Biochemist: What stands out at this site is a tryptophan on a strand, with basic side chains close by. The target is HisH, the bacterial glutaminase subunit of imidazole glycerol phosphate synthase, and the binder is an 82-residue minibinder.
Target sequence: MNVTIVDYKVGNIGSLISMLSRLNINAKASSDADCILDSSAIILPGVGAYDRAMNSLKKLNLIKVLNECVYDKNIPVLGICLGAQILGKSSEEGEEKGLGFIDMEVIKFQNKNLSIPHMGWNYVKPIRKSKIFKNLDSDRRFYFVHSYYFKPKDKNNIESFSNYGDDFVSAVSKNNVYGVQFHPEKSHRFGLQLLKDFFYE
Starting binder: QNLSIEDLRRIVEELESQAGEMNERQRLDYEQLKADLDALEADPTEEGRMEAISFAYFMLGIPPFANLTGDQVFRKAQEFAQ
The tryptophan is the target's Trp121. What meets it at the start?

Structural biologist: The binder's Phe55 and Phe58, both on helix 3. Phe55 also reaches the target's His188, and Phe58 reaches Tyr123 and Arg141. Alongside, helix 2 runs past Arg141, His188 and Arg189. Keep in mind that both the structures and the verdicts on binding here come from computation, not from the bench.

Biochemist: The starting design is our first baseline, then. Gln32 on helix 2 packs against the target's His188, and Phe65, in a loop, packs against Ser115. Would you expect Q32N together with F65V to destabilise the complex?

Structural biologist: Yes, the complex is predicted to be strongly destabilised, so the baseline stands. The mutant has no reliably placed interface, so its new contacts can't be read. Both swaps shorten or trim a side chain, and lost reach is a possible reason, but the two can't be separated.

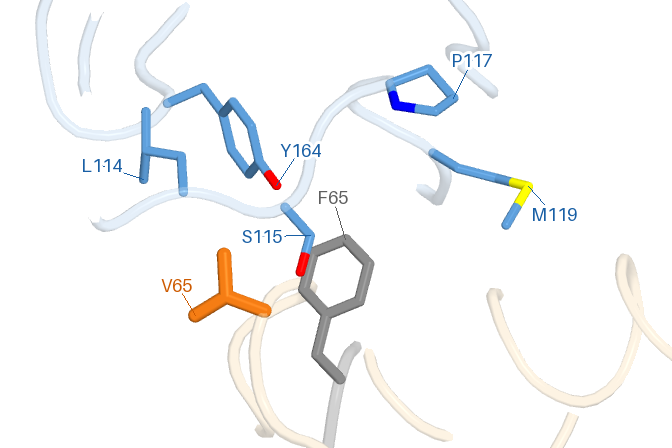
Close-up of F65V, with the old side chain in gray, the new one in orange and target residues including Ser115, Met119 and Tyr164 in blue. The close-ups each come from a single predicted structure, whose polar contacts are dashed; a bond that most other predictions lack is treated as absent in the text.

Biochemist: Back to the baseline. Arg25 on helix 2 forms a salt bridge with the target's Asp139 but lies near the like-charged Arg141. If you tried R25Q with Q32H, what outcome would you anticipate?

Structural biologist: A steep decline, by prediction. Again the model doesn't settle on a trustworthy placement. Gln25 is neutral and can't keep the salt bridge with Asp139, which may contribute. What His32 does beside the target's His188 is left open.

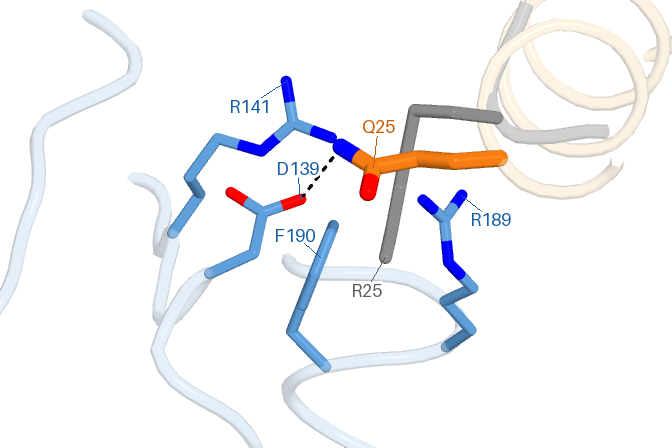
Close-up of R25Q with the target's Asp139, Arg141, Arg189 and Phe190.

Biochemist: Next, A56L and F65N. Ala56 is on helix 3 with no steady target contact, while Phe65 still packs on Ser115. Gain, loss or neutral?

Structural biologist: Gain, as modelled, and a plain one. Both swaps join the baseline. Asn65 trades packing for a hydrogen bond to the target's Ser115, a reasonable match of polar with polar. Leu56 still has no steady target contact, and Arg25 stops packing on Asp139. The pair was tried together, so neither swap earns the credit alone.

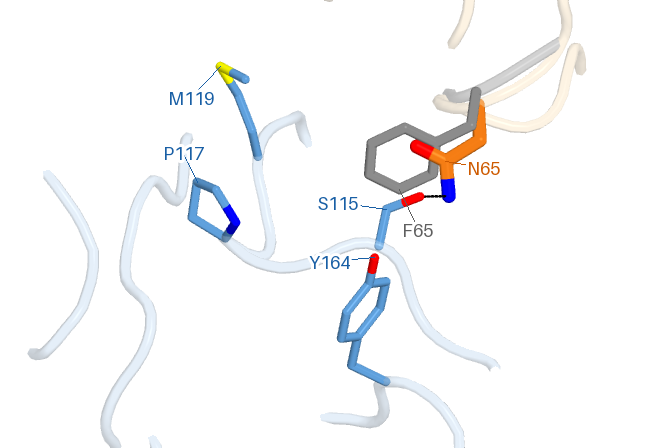
Close-up of F65N with the target's Ser115, Pro117, Met119 and Tyr164.

Biochemist: Now L28I and E47R. Leu28 on helix 2 packs on the target's Arg189, and Glu47 on helix 3 forms a salt bridge with Lys186. Does this mutant favour binding?

Structural biologist: It is predicted to disfavour binding severely, and the baseline is unchanged. No dependable pose emerges. The likeliest problem is charge: Arg47 would bring a positive group to a lysine that had a negative partner. Ile28 is a milder change, though its share is unknown.

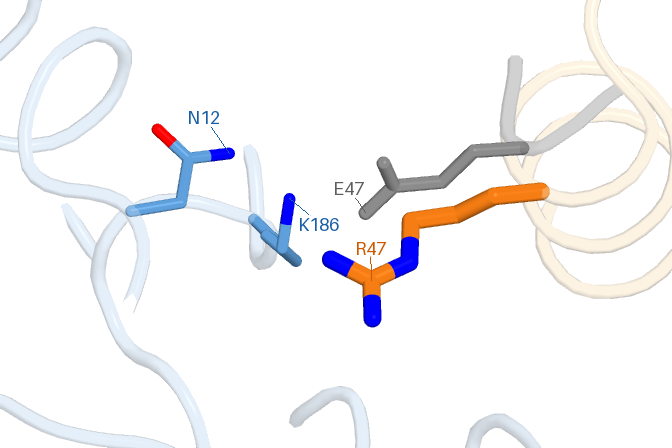
Close-up of E47R with the target's Asn12 and Lys186.

Biochemist: What about three helix 2 swaps, R25K, L28M and Q32N? In the current baseline Arg25 hydrogen-bonds to the target's Tyr123 and keeps its salt bridge with Asp139. Would you expect destabilisation?

Structural biologist: Yes, the complex is likely destabilised, though less drastically than in the earlier losses. Lys25 gives up Tyr123 and pairs with Asp137 instead of Asp139. Met28 still packs on Arg189, and Asn32 on His188. On helix 3, Glu51 and Ser54 even gain packing on Tyr143, and Glu51 on Lys186. The lost hydrogen bond may matter, but the contacts give no clear account of the decline. The baseline stays.

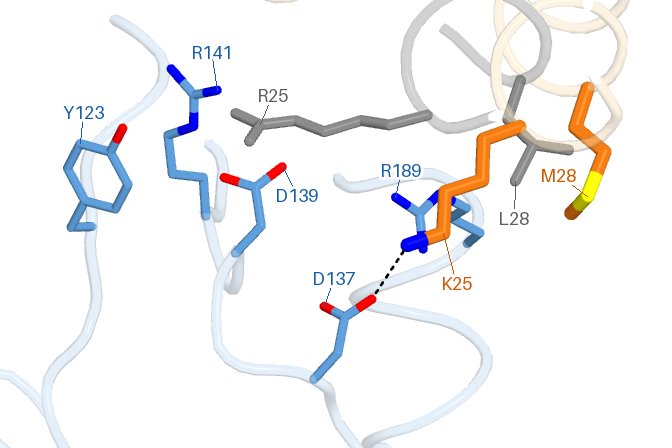
Close-up of R25K and L28M with the target's Tyr123, Asp137, Asp139, Arg141 and Arg189.

Biochemist: Let's turn to the aromatic pair: F55Y and F58P, plus N65D in the loop. What outcome for binding would you anticipate?

Structural biologist: A large decline is expected, and nothing carries forward. The mutant's placement can't be trusted. Proline at 58 removes an aromatic ring that had covered Trp121, Tyr123 and Arg141, which is a plausible cause. Tyr55 and Asp65 came along with it, so neither can be judged.

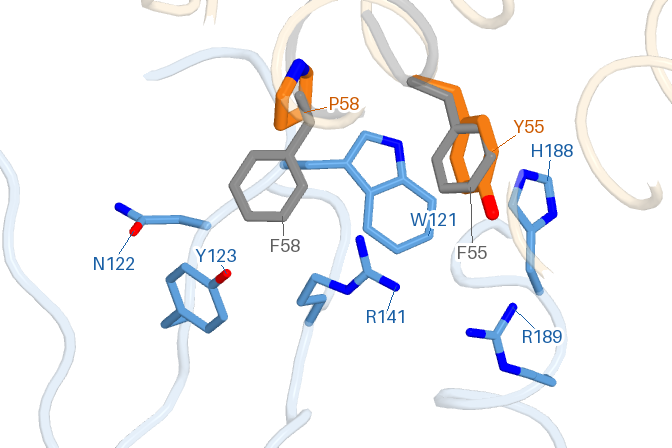
F58P and F55Y, laid onto the earlier design's pose, with the target's Trp121, Asn122, Tyr123, Arg141, His188 and Arg189.

Biochemist: Here is a charge reversal: R25E, with Q32E on the same helix and E79A on helix 4, where Glu79 has no steady target contact. How would you label it?

Structural biologist: Gain, and a large one by prediction. All three swaps enter the baseline. Glu25 gives up Tyr123 and Asp139 but forms a salt bridge with the target's Arg141. Glu32 keeps its packing on His188 and adds a salt bridge with Arg189, plus a hydrogen bond to that residue's backbone. Negative side chains facing two arginines make a sensible explanation, though the swaps weren't separated. Ala79 touches nothing on the target.

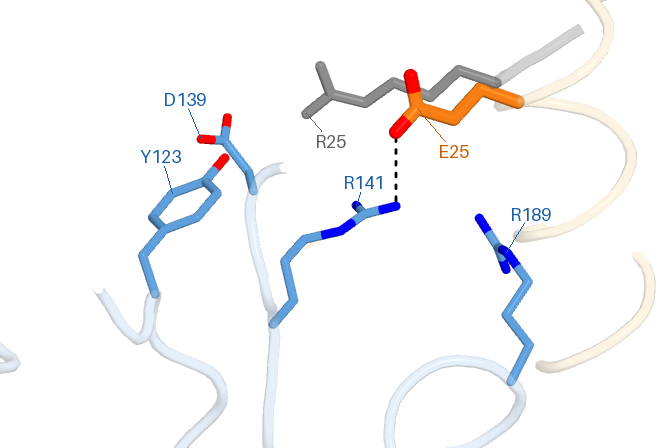
Close-up of R25E with the target's Tyr123, Asp139, Arg141 and Arg189.

Biochemist: Asp29, also on helix 2, bridges both of those arginines. Comment on D29M with F58Y.

Structural biologist: The mutant is predicted to disfavour binding heavily, so the baseline holds. Met29 has no steady target contact. Tyr58 still packs on Trp121 and Arg141 and gains a hydrogen bond to Arg141, but it loses Tyr123. Glu25 picks up a salt bridge with Arg189, while Leu28 lets go of that residue. Losing Asp29's charge is the likelier fault, as an inference.

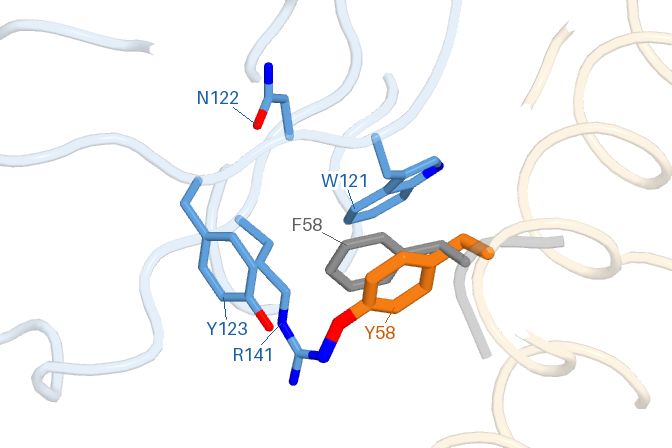
Close-up of F58Y with the target's Trp121, Asn122, Tyr123 and Arg141.

Biochemist: On helix 3, Glu51 packs on the target's Tyr143 and Lys186 and forms a salt bridge with the lysine. Would E51I with F55Q destabilise the complex?

Structural biologist: No, stability is predicted to stay about the same, and the baseline is kept as it was. Ile51 holds on to Tyr143 but loses Lys186. Gln55 still packs on Trp121 and swaps its packing on His188 for a hydrogen bond. Glu32 also packs on Arg189 now. Losses and gains may roughly cancel.

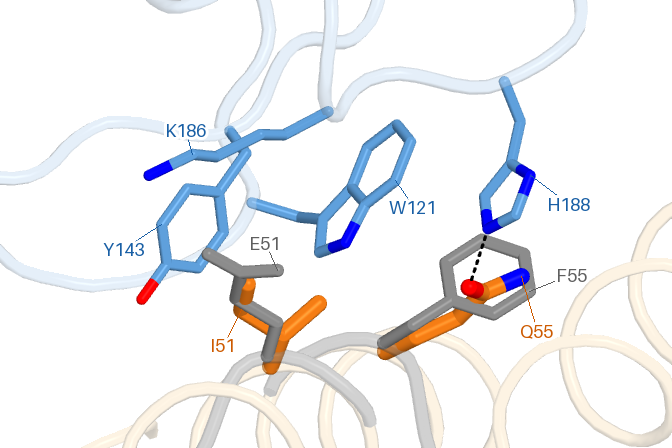
Close-up of E51I and F55Q with the target's Trp121, Tyr143, Lys186 and His188.

Biochemist: Then E25H, D29P and S54A, with Ser54 on helix 3 packing on the target's Tyr143. What do you anticipate?

Structural biologist: A severe decline, by prediction; the baseline stays. His25 makes no steady contact, and Pro29 only grazes Arg189. Ala54 still packs on Tyr143, so that contact survives. Elsewhere, Glu32 loses its hydrogen bond to the backbone of Arg189, Phe58 loses Tyr123 and Asn65 loses Ser115. The loss of acidic partners for the arginines probably weighs most.

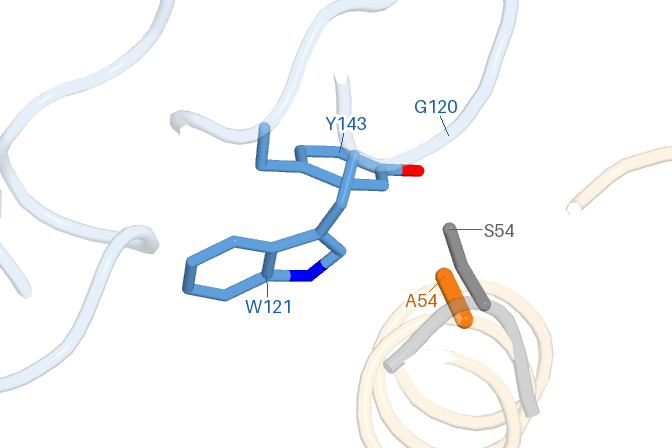
Close-up of S54A with the target's Gly120, Trp121 and Tyr143.

Biochemist: Back to the residues over Trp121: F55L and F58W. Gain, loss or neutral?

Structural biologist: Gain, as computed, and a plain one. Both swaps are carried forward. Leu55 keeps Trp121 but drops His188, which Asp36 on helix 2 now packs against. Trp58 keeps all of Phe58's contacts and adds Asn122. Its larger aromatic surface is a fair explanation, though Leu55 changed at the same time. Glu32 also gains packing on Arg189.

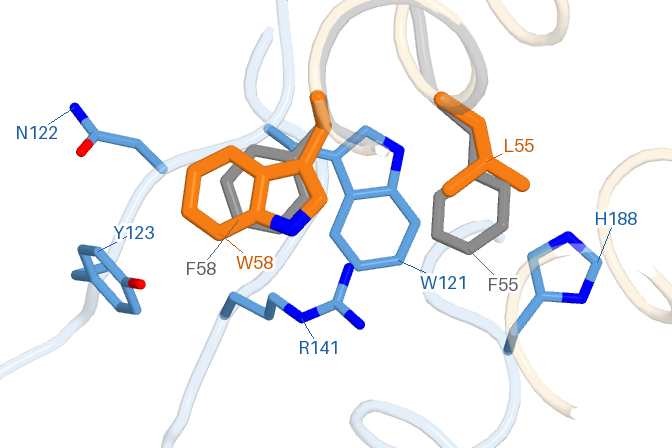
Close-up of F58W and F55L with the target's Trp121, Asn122, Tyr123, Arg141 and His188.

Biochemist: With that baseline, try E32Q and L55M. Does the mutant favour binding?

Structural biologist: It is expected to disfavour binding strongly, and it is set aside. Yet Gln32 keeps its packing on His188 and Arg189 and its hydrogen bond to the latter's backbone. A hydrogen bond to Arg189 replaces the salt bridge. Met55 still packs on Trp121. The missing negative charge is the clearest difference, but these contacts don't explain so large a drop.

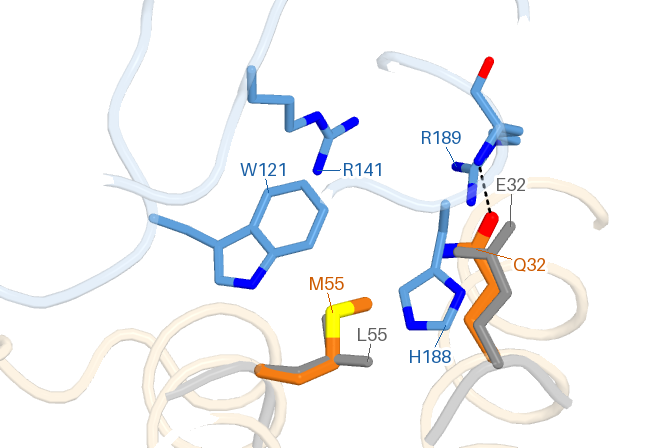
Close-up of E32Q and L55M with the target's Trp121, Arg141, His188 and Arg189.

Biochemist: Glu25 now makes only slight contact with Arg141 and Arg189. Would E25R with S54E destabilise the complex?

Structural biologist: Yes, markedly so, according to the prediction, and the baseline remains. Arg25 forms a salt bridge with the target's Asp139. Glu54 reaches Met119 and Gly120 as well as Tyr143, with a hydrogen bond to the tyrosine. Against that, Asp36 loses His188 and Met50 on helix 3 loses Met119. Returning a positive charge to the arginine side may hurt, but the local gains clearly don't predict the overall result.

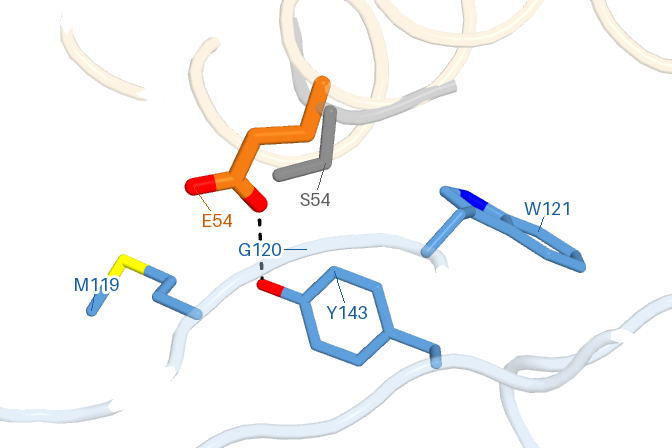
Close-up of S54E with the target's Met119, Gly120, Trp121 and Tyr143.

Biochemist: And D29Y, E32L and L55M together?

Structural biologist: A drastic decline is the anticipated outcome, so nothing is kept. The pose is too uncertain to interpret. Two acidic side chains facing arginines become uncharged, which is a likely reason; Met55's part stays unknown.

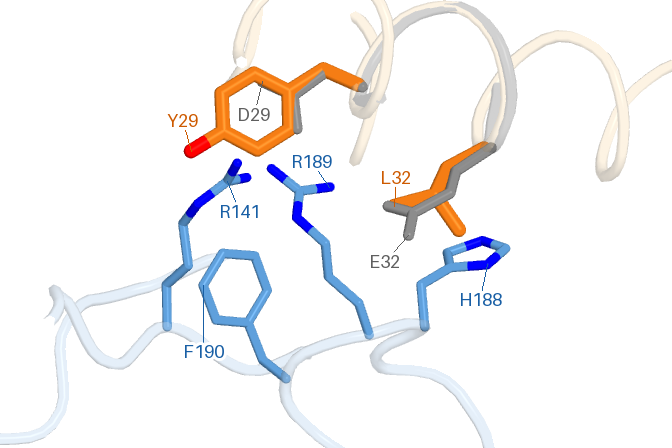
E32L and D29Y, laid onto the earlier design's pose, with the target's Arg141, His188, Arg189 and Phe190.

Biochemist: How would you label D29Q, L55Y and W58E?

Structural biologist: Loss, and a heavy one by prediction; the baseline is untouched. Gln29 scarcely meets Arg189. Tyr55 packs on Trp121 and His188. Glu58 gains a salt bridge with Arg141 and still touches Trp121, but gives up Asn122 and Tyr123. Leu28 and Glu32 stop packing on Arg189, and Asp36 on His188. One new salt bridge probably can't replace the broad aromatic contact.

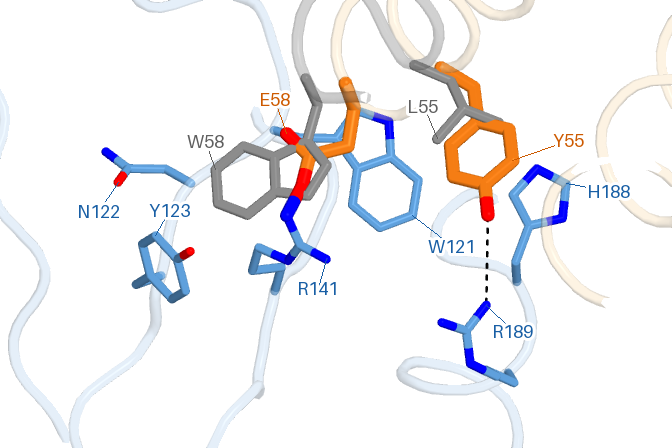
Close-up of W58E and L55Y with the target's Trp121, Asn122, Tyr123, Arg141, His188 and Arg189.

Biochemist: One more mutant: E32Y, S54W and W58F. Does it favour binding?

Structural biologist: No, it is predicted to disfavour binding badly, and the baseline survives. No interface is placed with confidence. Tyr32 lacks the negative charge that faced Arg189, a possible cause, but Trp54 and Phe58 changed too.

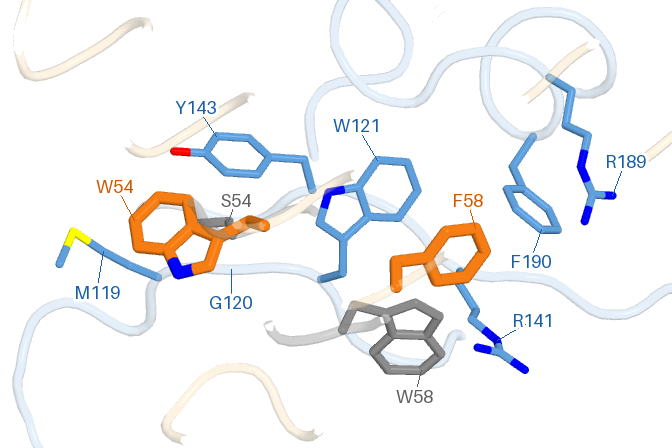
Close-up of W58F and S54W with target residues including Trp121, Arg141, Tyr143 and Arg189.

Biochemist: So which design ends up best?

Structural biologist: The one carrying R25E, Q32E, F55L, A56L, F58W, F65N and E79A. It is predicted to be far better than the start, with a confidently modelled interface.
Final binder: QNLSIEDLRRIVEELESQAGEMNEEQRLDYEELKADLDALEADPTEEGRMEAISLLYWMLGIPPNANLTGDQVFRKAQAFAQ

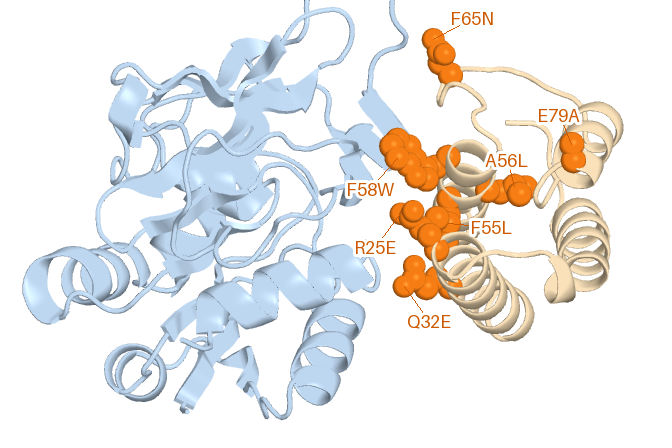
The whole final complex, target in pale blue and binder in pale orange, with side chains that differ from the start as orange spheres.

Biochemist: What does this target want from a binder?

Structural biologist: The predictions favour acidic side chains on helix 2 facing Arg141 and Arg189. Asp29 bridges both, and every mutant that replaces it falls sharply, though always with other swaps. Glu32 pairs with Arg189, and no replacement tried there holds up. At 25, glutamate arrives with the largest gain, but its later contact is slight, so its own value is less certain.

Biochemist: And around Trp121?

Structural biologist: They favour a broad aromatic at 58, with tryptophan the best seen, and a side chain at 55 that packs on Trp121. Leucine fits there, and glutamine is tolerated in one neutral pair. Near Lys186, avoid a positive charge at 47; Glu51 offers a salt bridge, yet isoleucine in that same neutral pair costs little. Small residues at 54 suit Tyr143, while larger ones appear only in failed combinations. Asparagine at 65 is a tentative choice near Ser115. Above all, avoid stripping the acidic charge from helix 2, and don't judge a swap by its new contacts alone.